Researcher: The surface in question, on a bacterial GIY-YIG domain-containing protein, combines a helix rich in charged side chains with a strand and nearby loop residues. The binder is a nanobody, and both chains are numbered sequentially, without an antibody scheme.

Target: MAATCTWTGKSGLEYQYAIAKLPSSFTPGKGNYVYAKPGSPGKWIPVYIGEGELNDRADTSKHQQGVCIEERGATHFHWHARNGASRDDRRTEEQDLLGNYTNAYFPQGCNR

Starting nanobody: EVQLVESGGGLVQAGGSLRLSCVASGITLRSRLLAWYRQPPGNERDWVATILDDRIKYADSVKGRFTVSRDNAKNTLYLQMNSLEPEDTATYYCWDFLYKIWGQGTLVTVSS

The two are predicted to dock like this:
């Protein structure tokens, strides 16, 4: 049912993410996520890369960078459920992705 | 205090082999996302290889010649380098993606 895509870290490791069109409802749970908008066919442009409680993070009204995320035109929420992973594990994946997708940082994206 | 210390570099003829070590203190290397990088003289640091548990990725330029391993009992990351070429001449560094720390590096010089 859920479509997926691959995000590649600076490490060279690949991570498979589920794709949800915004707005979308989420089950409570911790994970890694990317707010994204379409790029060339089959490709995504990251607007924000993060980790945390997915049902909260997918709600831009609750997100610390929610105004920026909306202004940058994110249309989708890519997510990777990480129940059972430590926060350090989720932060590691987050930092790995941020290292490879510098356009997720301001001004092109919303990461600071 | 977290530290990474590389060793095992030296002068070797083309076609030869070396094994580099990266010993960690202040953190346990078990289950961490780690990499080897190298900096050729006068150039930027280049990614060489990454390890997370049993997932290992290599740069195309070293595939089949370099092998990464980890000895958790010794808290040490290894890089076995075979079939060395002059283009492998560089200072080699280990890297932790979460704490974003480098070691001091170990120089490898490959002579013709």
């Amino acid at each position: 049912m859920a479509a997926t895509c691959t995000w590649t870290g600076k490490s060279g490791l690949e991570y498979q993410y589920a794709i949800a069109k915004l707005p979308s409802s989420f089950t409570p749970g911790k994970g890694n996520y990317v707010y994204a908008k379409p790029g060339s066919p089959g490709k995504w442009i990251p607007v924000y890369i993060g980790e945390g409680e997915l049902n909260d993070r997918a709600d831009t009204s609750k997100h610390q960078q929610g105004v920026c995320i909306e202004e940058r035109g994110a249309t989708h929420f890519h997510w990777h459920a990480r129940n059972g992973a430590s926060r350090d594990d989720r932060r590691t994946e987050e930092q790995d992705l941020l290292g490879n997708y510098t356009n997720a940082y301001f001004p092109q994206g919303c990461n600071r | 205090e977290v530290q990474l210390v590389e060793s095992g570099g030296g002068l070797v003829q083309a076609g030869g082999s070396l094994r580099l070590s990266c010993v960690a203190s202040g953190i346990t290397l078990r289950s961490r996302l780690l990499a080897w990088y190298r900096q050729p003289p006068g150039n930027e640091r280049d990614w060489v290889a990454t390890i997370l548990d049993d997932r290992i990725k290599y740069a195309d330029s070293v595939k089949g010649r370099f092998t990464v391993s980890r000895d958790n009992a010794k808290n040490t990351l290894y890089l076995q380098m075979n079939s060395l070429e002059p283009e492998d001449t560089a200072t080699y560094y280990c890297w932790d993606f979460l704490y974003k720390i480098w070691g001091q590096g170990t120089l490898v010089t490959v002579s013709s």

Modeller: Every structure and binding outcome here is computed rather than measured. Each step mutates the parent, meaning the best design so far.

Researcher: The first step pairs Ser31Asn in CDR1 with Arg55Ile in CDR2. Beneficial, detrimental or neutral?

Modeller: Detrimental in the prediction, so the start remains the parent. One mutation lengthens a polar side chain and the other removes a positive charge. Neither design has a reliable placement on the target, so contacts cannot explain the result.

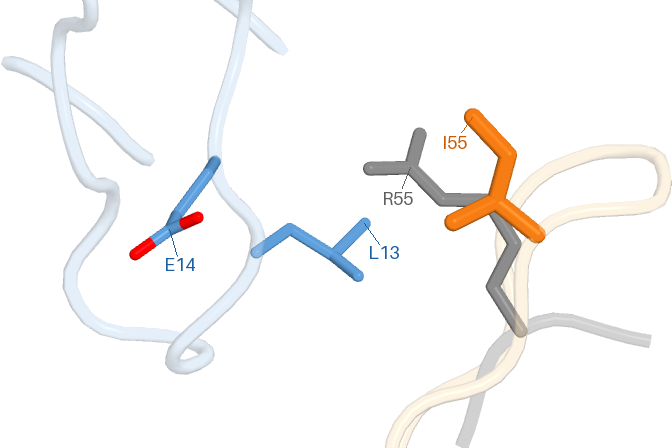
Arg55Ile is shown with target Leu13 and Glu14, with the old side chain gray, the new one orange and target residues blue. Throughout, dashed lines are the polar contacts of just the one model drawn; the description keeps to bonds found in a majority of the models.

Researcher: With Leu33Ile in CDR1 and Phe97Tyr in CDR3, is the binder stronger or weaker?

Modeller: Weaker, as modelled, and both are dropped. They move a branch toward the backbone and add a ring hydroxyl, but the binding position stays uncertain.

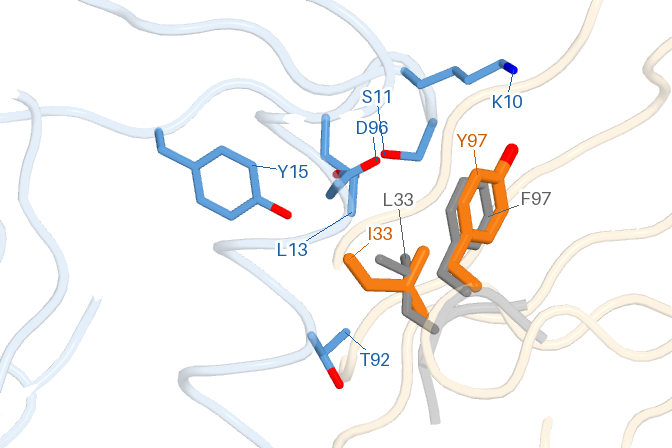
Leu33Ile and Phe97Tyr appear with target Lys10, Ser11, Leu13, Tyr15, Thr92 and Asp96.

Researcher: Suppose I claim that Phe97Leu alone improves on the parent. Do you agree?

Modeller: I disagree; predicted binding is about equal, and the parent stays. Trading the ring for a smaller aliphatic group still gives no dependable contacts.

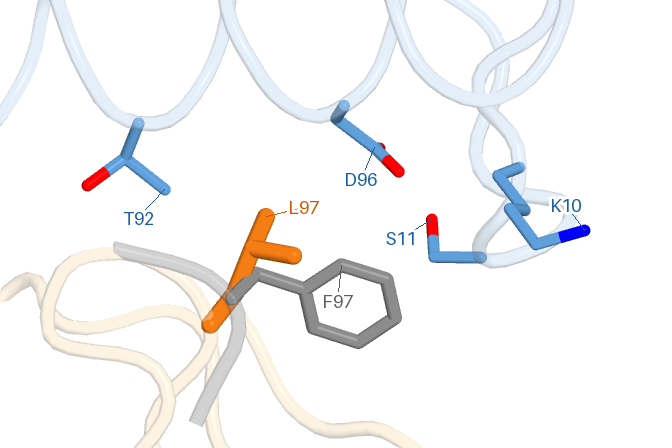
Phe97Leu appears with target Lys10, Ser11, Thr92 and Asp96.

Researcher: How would you label Leu52Asp in CDR2 together with Phe97Trp?

Modeller: Predicted detrimental, so neither is kept. An acid replaces a hydrophobic side chain and a ring grows, with no trustworthy complex to show which matters.

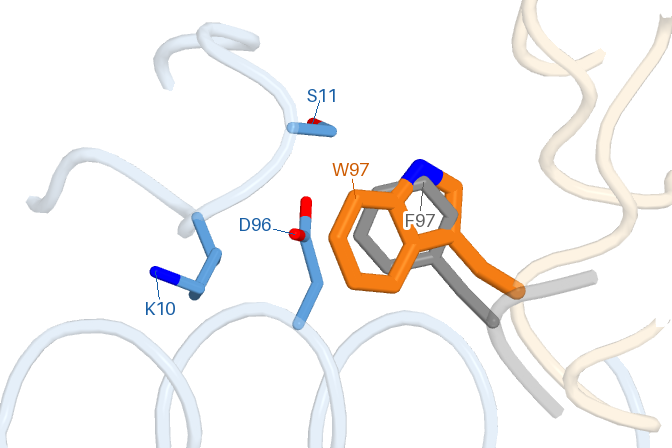
Phe97Trp appears with target Lys10, Ser11 and Asp96.

Researcher: Do Thr50Gln and Arg55Val, both in CDR2, make a stronger or weaker binder?

Modeller: A weaker one is predicted, and the parent stands. Glutamine extends a polar side chain and valine removes a charge, but the interface is too uncertain to supply a reason.

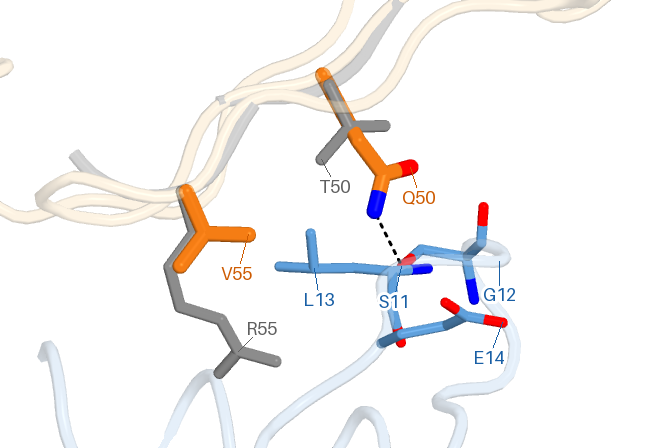
Thr50Gln and Arg55Val appear with target Ser11 through Glu14, with the old binder laid onto the new pose.

Researcher: Claim: Thr28Ser in CDR1 plus Leu52Trp binds better than the parent. Agree or disagree?

Modeller: Agree, it is predicted to bind far better and becomes the parent. The nanobody now has a defined placement, with its Trp52 against Leu13 and Tyr15 of the target's strand and Asp89, Thr92 and Glu93 of its helix. Binder Ser28 makes no consistent contact. The broad indole plausibly bridges strand and helix, though the two mutations are not separated.

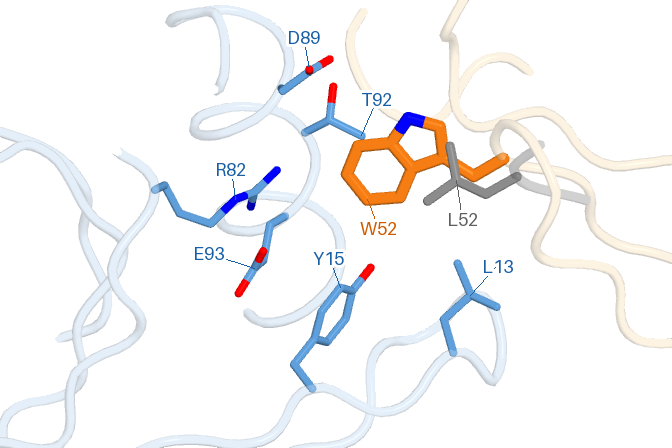
Leu52Trp appears with target Leu13, Tyr15, Arg82, Asp89, Thr92 and Glu93.

Researcher: Is Leu33Gly beneficial, detrimental or neutral?

Modeller: Strongly detrimental, as computed, so leucine stays. In the parent it rests against target Ser11, Thr92 and Asp96, whereas with glycine the complex is no longer well defined. Removing the side chain probably leaves a gap between the target's loop and helix, and may also loosen CDR1.

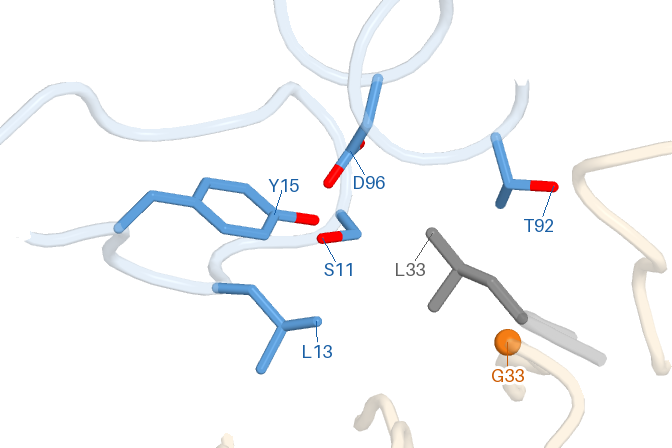
Leu33Gly appears with target Ser11, Leu13, Tyr15, Thr92 and Asp96.

Researcher: Is Leu98Arg, in CDR3, stronger or weaker than the parent?

Modeller: Weaker in the prediction, and it is discarded. Leucine lies against target Asp88 and Arg91. Arginine forms a salt bridge with that aspartate but brings its positive charge near the target's arginine. Binder Lys100 also loses its hydrogen bond and packing with target Gln95. Repulsion and those losses may outweigh the new bridge.

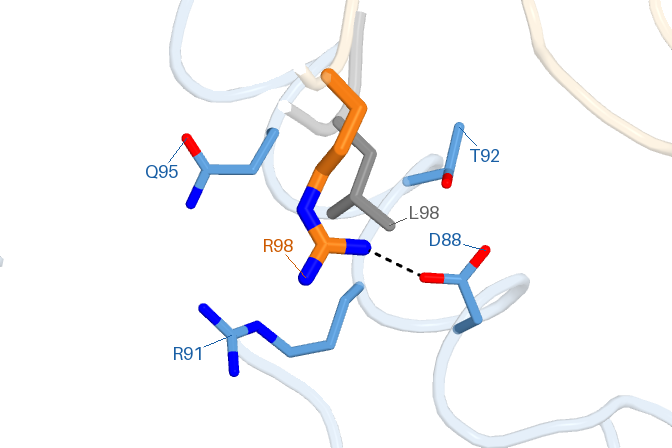
Leu98Arg appears with target Asp88, Arg91, Thr92 and Gln95.

Researcher: Claim: Phe97Val with Lys100Asn, both in CDR3, improves binding. Your verdict?

Modeller: I agree, modelled binding is better, and both carry forward. Phe97 touches target Lys10 and Ser11, whereas Val97 sits on the helix at Thr92, Gln95 and Asp96. Asn100 gives up the lysine's hydrogen bond and packing with target Gln95.

Elsewhere, binder Tyr37 gains a hydrogen bond to the backbone of target Lys10, binder Trp95 packs against that lysine, and binder Trp47 meets target Gly12. Losing the ring may let the target's loop approach, but Phe97Leu is neutral on the starting design, and neither mutation can take sole credit.

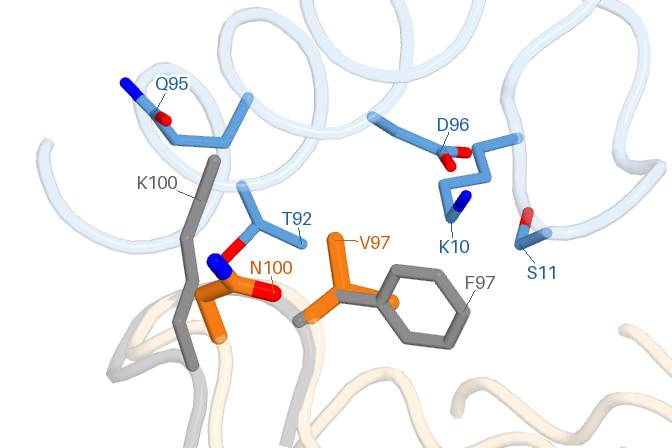
Phe97Val and Lys100Asn appear with target Lys10, Ser11, Thr92, Gln95 and Asp96.

Researcher: Which label fits Thr50Val with Leu98Ile?

Modeller: Severely detrimental, by prediction, so the parent is unchanged. Its Thr50 hydrogen-bonds to the backbone of target Ser11 and touches Ser11 and Leu13, while its Leu98 meets target Asp88 and Arg91. The variant cannot be placed reliably. Valine lacks threonine's hydroxyl and isoleucine branches differently from leucine, so either could be responsible.

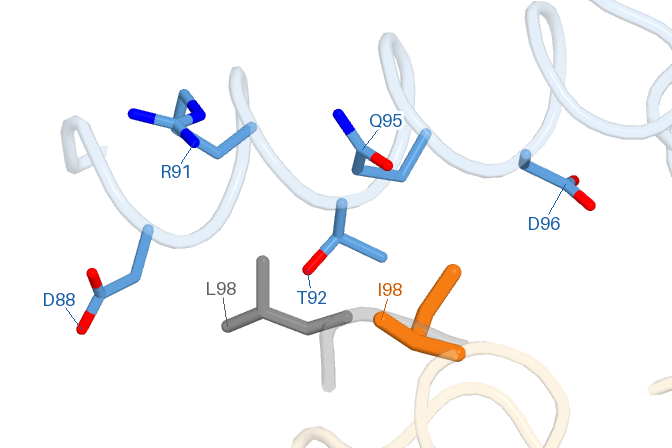
Leu98Ile appears with target Asp88, Arg91, Thr92, Gln95 and Asp96.

Researcher: And Thr50Val with Arg55Pro: stronger or weaker?

Modeller: Far weaker, as modelled, and both are rejected. Binder Arg55 lies on target Leu13 and hydrogen-bonds to the backbone of Glu14, but the variant has no settled position. Proline cannot donate a hydrogen bond, and it constrains the backbone. Thr50Val features in both this drop and the previous one, which casts suspicion on the missing hydroxyl without isolating it.

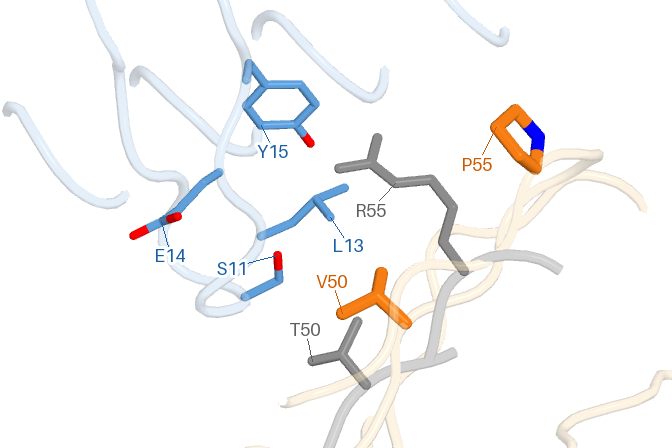
Thr50Val and Arg55Pro appear with target Ser11, Leu13, Glu14 and Tyr15.

Researcher: Claim: Tyr99Leu, in CDR3, gives a better binder. Agree or disagree?

Modeller: Agree, it is expected to bind better and is the new parent. Neither side chain touches the target consistently, but neighbouring binder Leu98 gains contact with target Thr92. The benefit may be indirect, through the shape of CDR3.

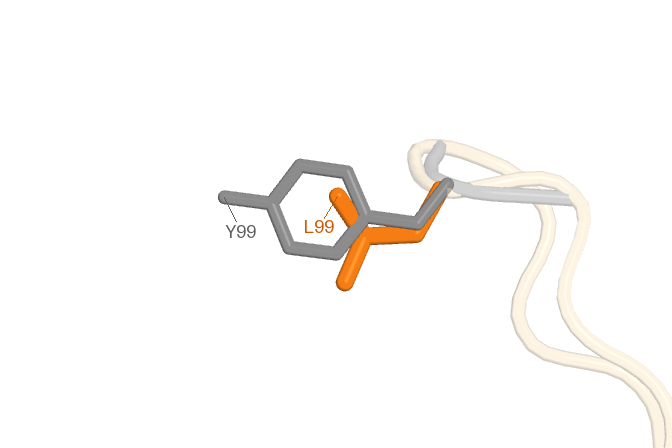
Tyr99Leu appears with no target residue close enough to be drawn.

Researcher: Is Leu98Phe beneficial, detrimental or neutral?

Modeller: Highly detrimental in the prediction, so leucine is retained. It fits against target Asp88, Arg91 and Thr92, while the phenylalanine variant has no dependable placement. A larger, rigid ring may not suit this stretch of helix.

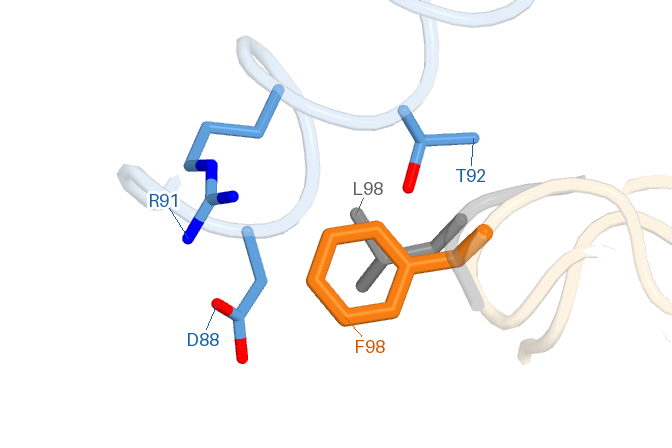
Leu98Phe appears with target Asp88, Arg91 and Thr92.

Researcher: Does Trp52Tyr with Val97His strengthen or weaken binding?

Modeller: It greatly weakens predicted binding, and neither is adopted. The parent's Trp52 spans target Leu13, Tyr15, Asp89 and Thr92, and its Val97 meets Thr92, Gln95 and Asp96. The variant's position is unresolved. Tyrosine offers less surface and histidine is bulkier and more polar than valine, so either or both may matter.

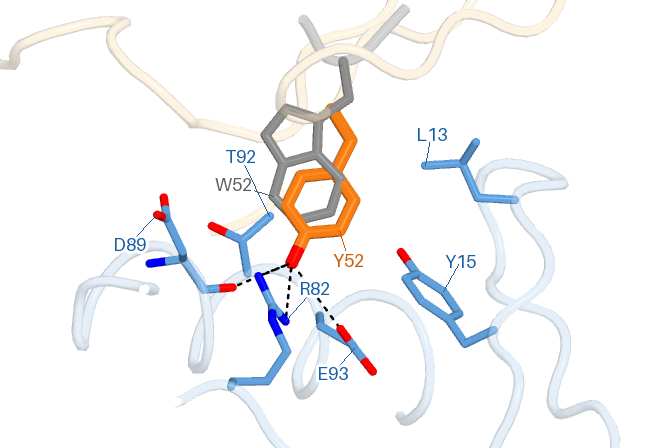
Trp52Tyr appears with target Leu13, Tyr15, Arg82, Asp89, Thr92 and Glu93.

Researcher: Suppose I claim that Leu33Met with Leu98Phe beats the parent?

Modeller: I disagree; computed binding is far worse, and the parent stays. Its Leu33 touches target Ser11, Leu13, Thr92 and Asp96, and its Leu98 lies on the helix, but the variant yields no credible complex. Leu98Phe alone causes a large drop, so the flexible methionine's effect is unknown.

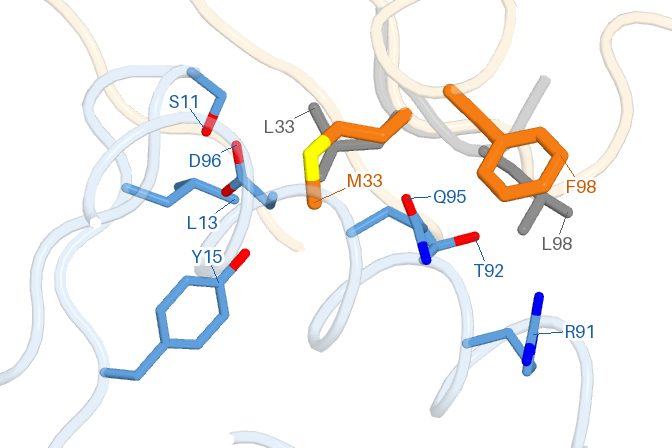
Leu33Met and Leu98Phe appear with target Ser11, Leu13, Tyr15, Arg91, Thr92, Gln95 and Asp96.

Researcher: What label does Val97Thr get?

Modeller: Detrimental, as predicted, so valine remains. The similarly shaped threonine still touches target Thr92, Gln95 and Asp96, but binder Leu98 loses contact with Thr92. Replacing a methyl with a hydroxyl may cost hydration without earning a hydrogen bond in return.

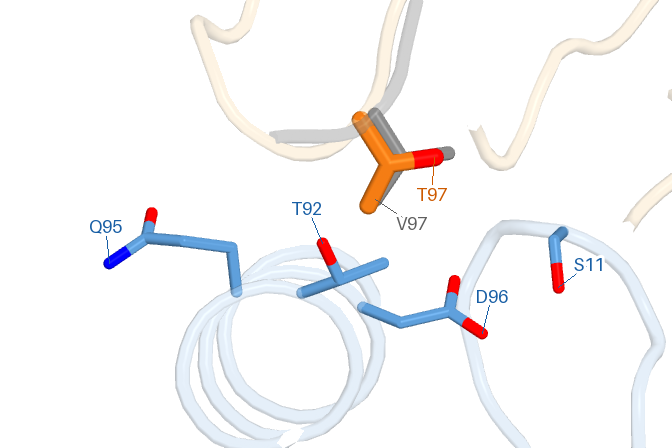
Val97Thr appears with target Ser11, Thr92, Gln95 and Asp96.

Researcher: Which design is best overall?

Modeller: The one carrying Thr28Ser, Leu52Trp, Phe97Val, Tyr99Leu and Lys100Asn. It is predicted to bind far better than the start, with moderate confidence in its interface.

Its sequence: EVQLVESGGGLVQAGGSLRLSCVASGISLRSRLLAWYRQPPGNERDWVATIWDDRIKYADSVKGRFTVSRDNAKNTLYLQMNSLEPEDTATYYCWDVLLNIWGQGTLVTVSS

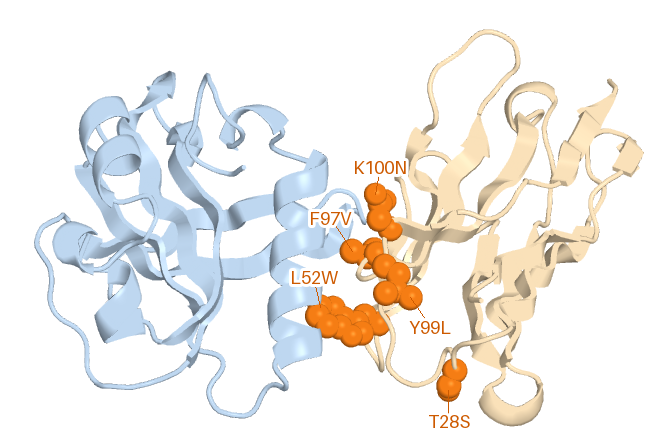
The whole final complex shows the target in pale blue and the binder in pale orange, with side chains that differ from the start as orange spheres.

Researcher: What does this target want from a binder?

Modeller: The predictions favor closely fitted nonpolar side chains, even against a charged helix. On the binder, that means a broad Trp52 and an aliphatic Leu33 bridging helix and strand, with compact Val97 and Leu98 along the helix. Leucine is also preferred to tyrosine at position 99, apparently indirectly.

Along the target's loop and strand, they favor hydrogen bonds to the backbone: binder Tyr37 to target Lys10, Trp47 and Thr50 to target Ser11, Lys57 to target Gly12, and Arg55 to target Glu14. Binder Lys57 adds a salt bridge to that glutamate, while binder Trp95 and Trp102 lie against target Lys10.

They disfavor glycine at binder position 33, threonine at 97, and arginine or phenylalanine at 98. Replacing binder Thr50, Trp52 or Arg55 also looks risky, though that evidence comes only from paired mutations.